# Designing a minibinder for a GNAT family acetyltransferase

The site on this target, a GNAT family acetyltransferase from Alphaproteobacteria, posed a mixed chemical problem. Much of it was built from loops, where aromatic and aliphatic side chains lay among carboxylates and exposed backbone groups. A binder had to cover the nonpolar surface while offering partners to any polar groups it cut off from water.

Target sequence: MEICSAVENRDAISRAVLTALPQWFGLPEALEAYVGHAASAPMFTALIAGRVVGYVSLADHFGRNCELHSMGVLPDLHRQGIGRALVAAAAAWARRHGYRYLTVKTLADTHPDPHYAVTRRFYTRVGFEPFEVLENLWAPDLPCLLMLKTLPA

Starting binder, 90 residues: GLSAAEYVGILEGLLADLERALERARRARDRGDDDPEARAAYDAAKARVFAFLRYMKRVDPRVYRRLLKMVLRWQIKHMPHNLPIIPNLR

The starting binder met the target through helix 2, helix 3 and a C-terminal loop. All structures and outcomes here came from computational prediction, and none was measured in a laboratory. Each step was made on the current lead and compared with it.

## Step 1: L72->I

The substitution L72->I, in helix 3, was predicted to weaken binding and was dropped. Leucine had rested against target L142, and isoleucine touched both L142 and target L27, so the contacts did not explain the loss. A β-branched side chain may have suited the helix less well.

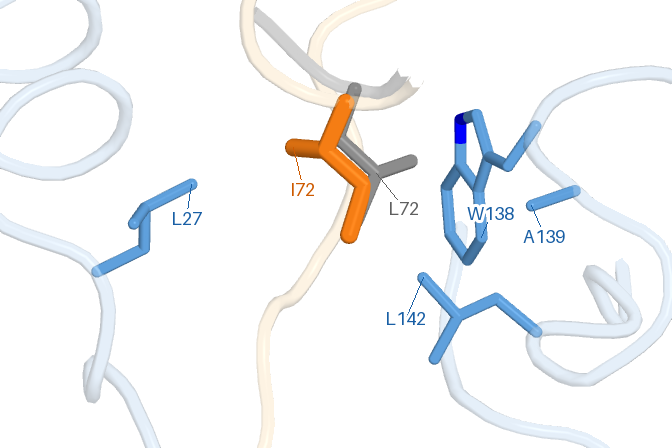
L72->I, with the old side chain gray, the new one orange, and target L27, W138, A139 and L142 blue. Here and below, any dashes link polar atoms that lie close in one sampled model; the text follows the consensus of the predictions, so the two can differ.

## Step 2: Y64->R + K69->A

The helix 3 pair Y64->R + K69->A gave a large predicted loss, leaving the start as the current lead. Binder Y64 had packed against target D141 and hydrogen-bonded to it, whereas binder K69 had only grazed target L27. The variant could not be placed reliably. Losing the tyrosine seemed the likelier cause, but this step did not separate the substitutions.

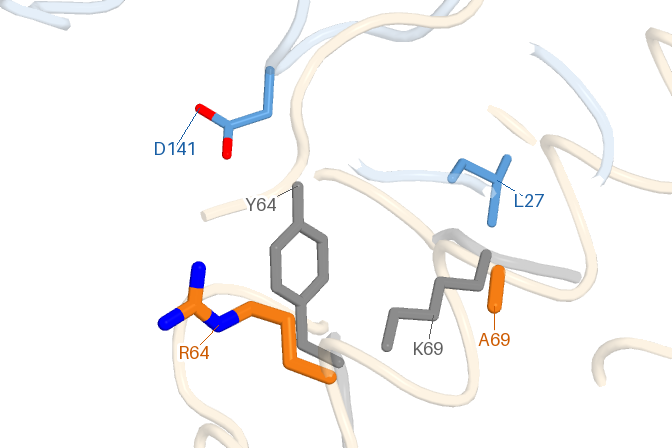
Y64->R + K69->A, laid onto the earlier design's pose, with target L27 and D141.

## Step 3: N88->P

N88->P, in the C-terminal loop, left predicted binding about the same and was not kept. Proline lay against target Q23 as asparagine had, although neighbouring binder P87 lost touch with target L142.

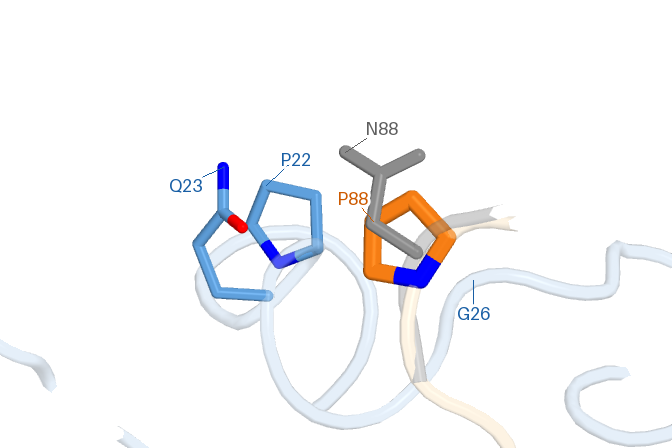
N88->P beside target P22, Q23 and G26.

## Step 4: Q75->Y + I86->V

Q75->Y + I86->V was predicted to strengthen binding and became the current lead. In helix 3, glutamine had touched target W138 and hydrogen-bonded to its backbone. Tyrosine bonded to the backbone of target L137 instead and packed against both residues. In the loop, valine preserved isoleucine's backbone hydrogen bond with target G26 and its contact with target L27.

Elsewhere, binder K69 and L72 gained contact with target L27, and binder N88 formed a hydrogen bond to target Q23. An aromatic ring plausibly suited the leucine and tryptophan surface, but neither substitution could be credited alone.

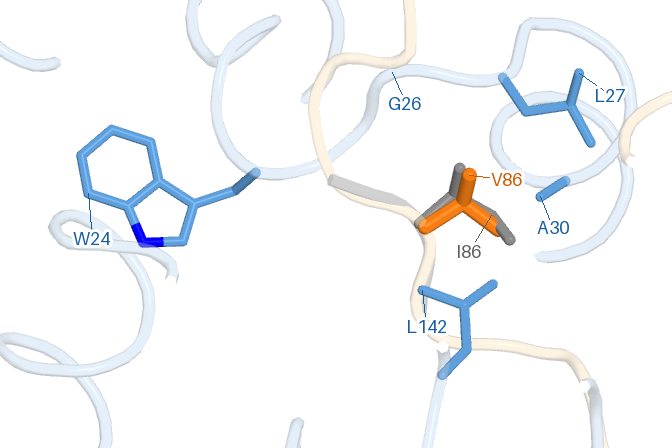
I86->V among target W24, G26, L27, A30 and L142.

## Step 5: K46->R + I76->Q

K46->R + I76->Q scored far below the current lead and was discarded. The lysine, in helix 2, had hydrogen-bonded to the backbone of target N136, and the isoleucine, in helix 3, had covered target E29 and A30. No dependable bound arrangement emerged for the variant. Either a reshaped hydrogen-bond donor or a polar amide in a packing position could have been responsible.

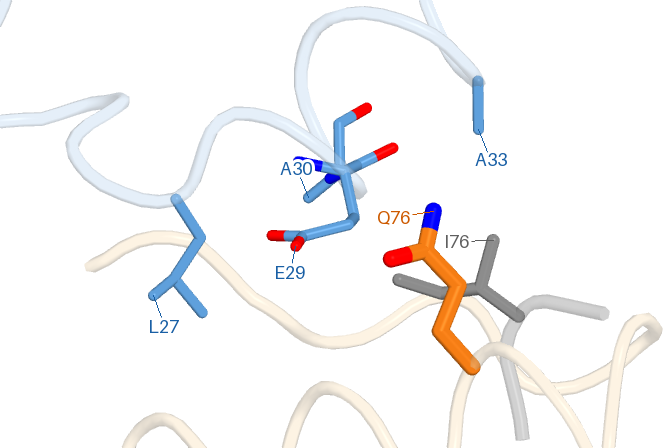
I76->Q near target L27, E29, A30 and A33.

## Step 6: K46->N

K46->N, in helix 2, made a much poorer predicted binder and was rejected. Where lysine had bonded to the backbone of target N136, asparagine scarcely reached that residue. Binder Y75 also lost its hold on target L137, and binder N88 its hydrogen bond to target Q23. Asparagine can donate hydrogen bonds too, so lysine's length, and perhaps its charge, appeared to matter.

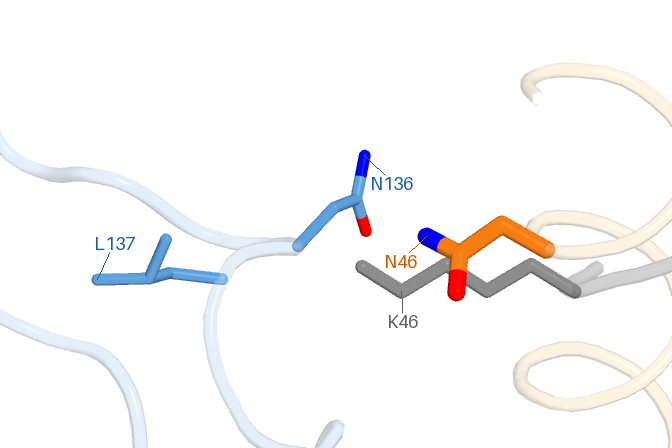
K46->N with target N136 and L137.

## Step 7: P84->S

The loop substitution P84->S was predicted to weaken binding sharply and was not carried forward. Proline had packed against target W138 while its backbone hydrogen-bonded to target Y34. With serine, the binder's placement became uncertain. The ring probably supplied both a nonpolar face for the tryptophan and a restraint on the loop's shape.

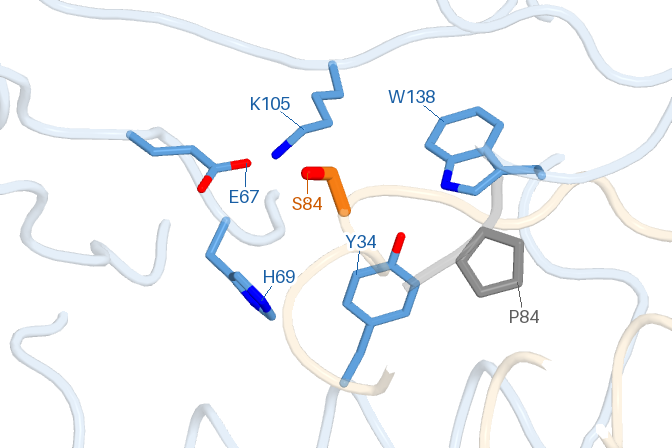
P84->S, laid onto the earlier design's pose, with target Y34, E67, H69, K105 and W138.

## Step 8: L83->P

L83->P, one position earlier in the loop, brought a predicted gain and joined the current lead. Leucine had packed against target A33 and Y34, with backbone hydrogen bonds to target Y34 and W138. Proline kept that packing and the Y34 bond and also reached target H69. The W138 bond was absent here, though it reappeared in later models.

The backbone of binder H81 gained a hydrogen bond to target H69, while binder P84 and I85 reached target A30 and L107, respectively. Binder Y75 and N82 let go of target L137. Consecutive prolines may have stiffened the loop in a shape that fitted the site more closely.

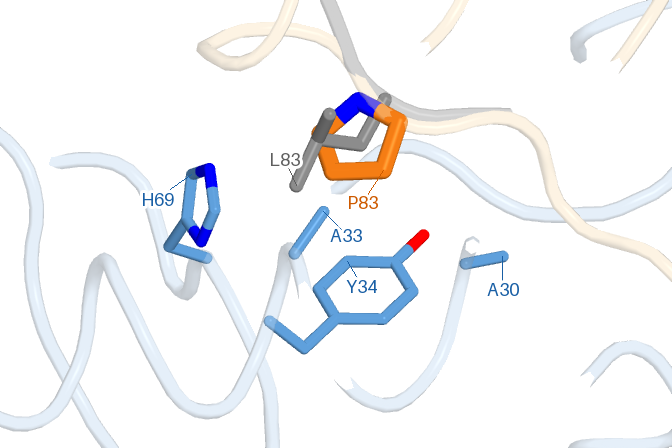
L83->P beside target A30, A33, Y34 and H69.

## Step 9: K57->R + P87->R

With K57->R + P87->R, predicted binding was far weaker, and the current lead stood. The lysine, in helix 2, had formed a salt bridge with target D141, and the loop proline had nestled against target L107, D113 and Y116. Neither arginine could be positioned with confidence. The first substitution preserved charge, making the second the more drastic chemical change, but their effects were not isolated.

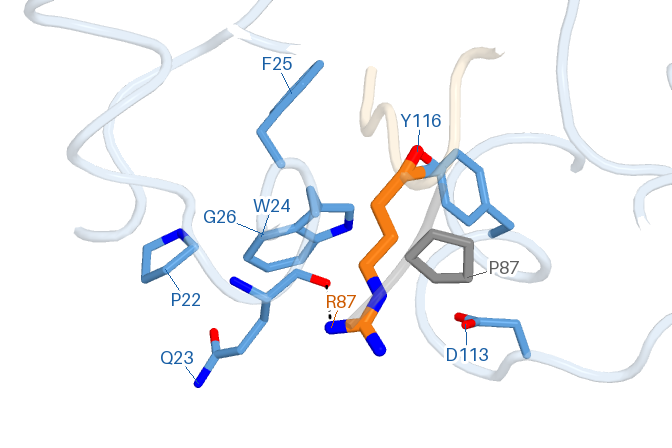
P87->R with target residues including Q23, W24, D113 and Y116.

## Step 10: V71->Q

V71->Q, in helix 3, scored above the current lead and replaced it. Valine had made no consistent contact with the target, whereas glutamine hydrogen-bonded to the backbone of target W138. The longer, polar side chain apparently satisfied a backbone group that valine's side chain could not.

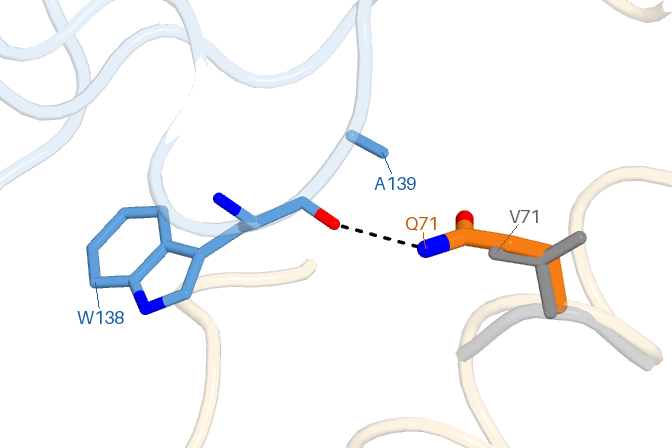
V71->Q next to target W138 and A139.

## Step 11: I85->P

The loop substitution I85->P scored level with the current lead and was not adopted. Proline covered the same target residues as isoleucine: T106, L107, Y116 and W138. Binder K57 and P84 lost packing against target D141 and A30, respectively, and binder P83 lost its backbone bond to target W138. This patch seemed to accept either nonpolar shape.

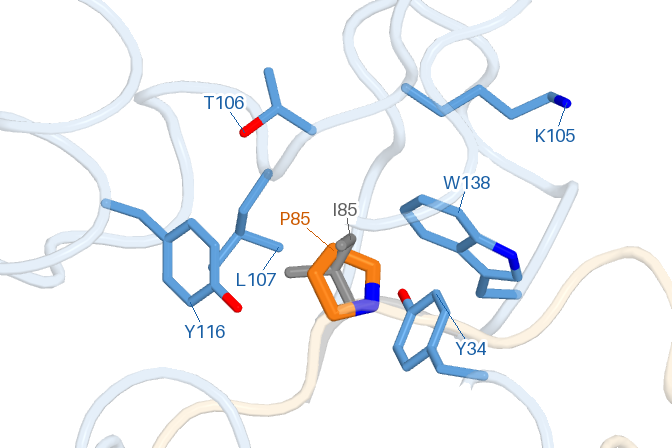
I85->P among target Y34, K105, T106, L107, Y116 and W138.

## Step 12: P83->G

P83->G produced a predicted loss, so proline stayed in the loop. Glycine retained the backbone bond to target Y34 but gave up the one to target W138, along with the packing against target A33, Y34 and H69. Binder N82 also lost a hydrogen bond to target K105, and binder P87 its contact with target D113. Removing the ring likely cost both buried surface and rigidity.

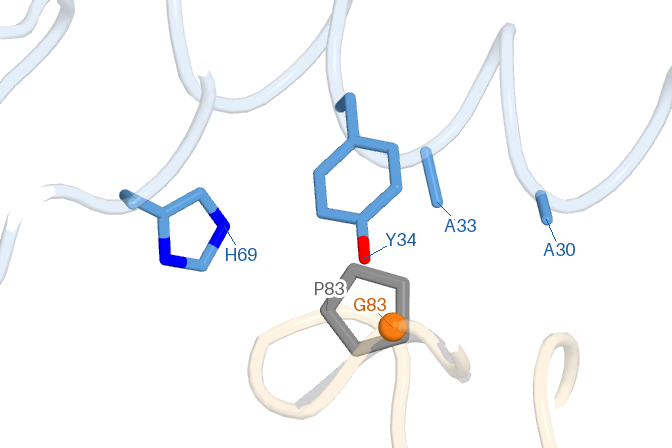
P83->G with target A30, A33, Y34 and H69.

## Step 13: G13->R + I85->P

G13->R + I85->P made little difference to predicted binding, and neither substitution was kept. Binder position 13, in helix 1, had no lasting target contact before or after. The loop proline again matched isoleucine's packing, while binder P83 and N88 lost backbone bonds to target W138 and Q23, respectively, and binder P84 left target A30.

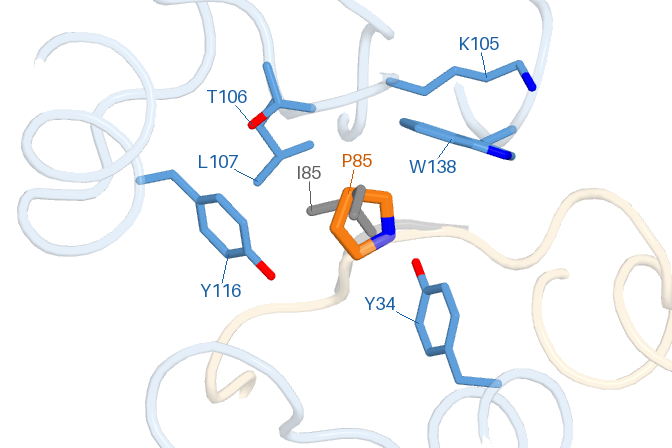
I85->P with target residues including T106, L107, Y116 and W138.

## Step 14: Y64->E

Y64->E, in helix 3, caused a large predicted loss and was set aside. Tyrosine had offered target D141 both packing and a hydrogen bond, and the glutamate variant had no trustworthy placement. Repulsion between carboxylates was one possibility. However, positively charged arginine had also fared badly here as part of step 2, so the tyrosine's ring and hydroxyl may have mattered beyond charge.

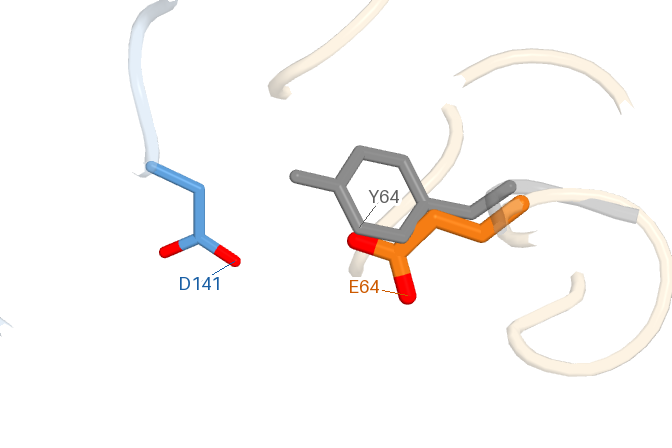
Y64->E, laid onto the earlier design's pose, with target D141.

## Step 15: P87->L

P87->L, in the loop, yielded a poorer predicted binder and was dropped. In the current lead, proline touched target L107, H111, D113 and Y116, of which leucine kept only Y116. Binder N88 lost its packing and hydrogen bonds with target Q23, although binder Y75 regained target L137. Proline had probably both fitted its niche and steered the next residue.

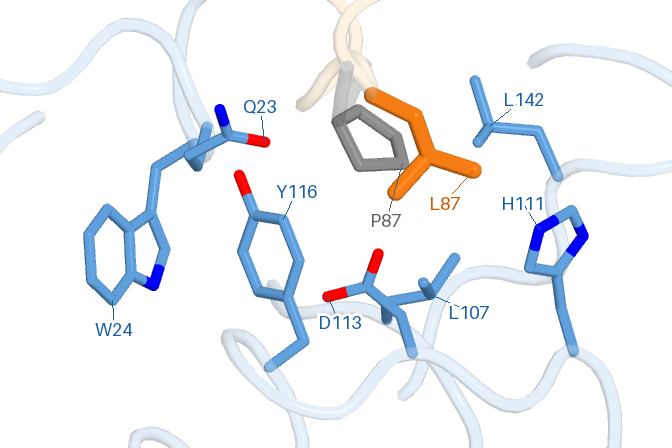
P87->L among target Q23, W24, L107, H111, D113, Y116 and L142.

## Step 16: P61->R + I85->P

After P61->R + I85->P, predicted binding was essentially unchanged, and the current lead remained. Neither residue at binder position 61, in helix 3, engaged the target steadily. Proline at binder position 85 preserved the local packing, with the same losses elsewhere in the loop as in step 13.

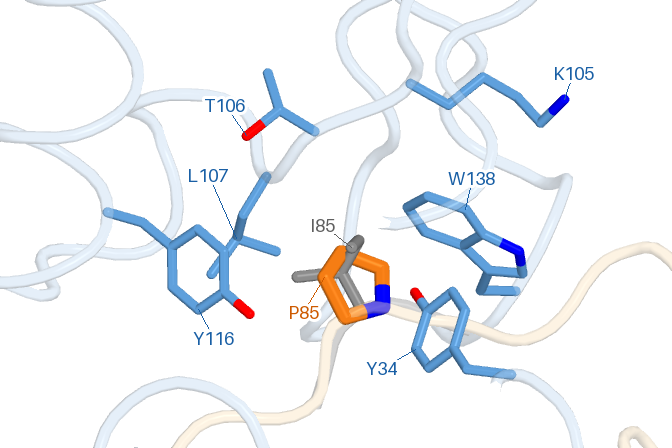
I85->P beside target Y34, K105, T106, L107, Y116 and W138.

## What the predictions favored

The best design combined V71->Q + Q75->Y + L83->P + I86->V. It was a far better predicted binder than the start, with a confidently modelled interface.

Final sequence: GLSAAEYVGILEGLLADLERALERARRARDRGDDDPEARAAYDAAKARVFAFLRYMKRVDPRVYRRLLKMQLRWYIKHMPHNPPIVPNLR

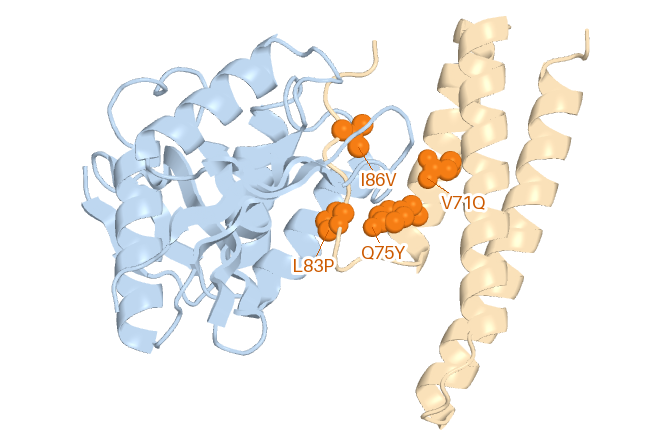
The whole final complex, with the target pale blue, the binder pale orange and the side chains that differ from the start as orange spheres.

On the binder's helices, the predictions favored polar side chains with enough reach: K46 and Q71 for the backbone of target N136 and W138, and Y64 for target D141, beside the salt bridge from binder K57. Nonpolar contact came from binder L72, Y75 and I76, though the last two were changed only in pairs. Binder F50, L53 and R54 covered target P140, and binder R73 paired with target E29, but none of these was varied.

In the binder's loop, the predictions favored proline at 83, 84 and 87, isoleucine or proline at 85, and backbone hydrogen bonds to target Y34 and G26. They disfavored glycine at binder position 83, serine at 84 and leucine at 87, as well as asparagine at 46, glutamate at 64 and isoleucine at 72. Arginines away from the interface offered no predicted benefit. Overall, this target appeared to prefer a stiff, nonpolar loop against its aromatic residues, supported by helices that supplied partners for its exposed backbone and carboxylates.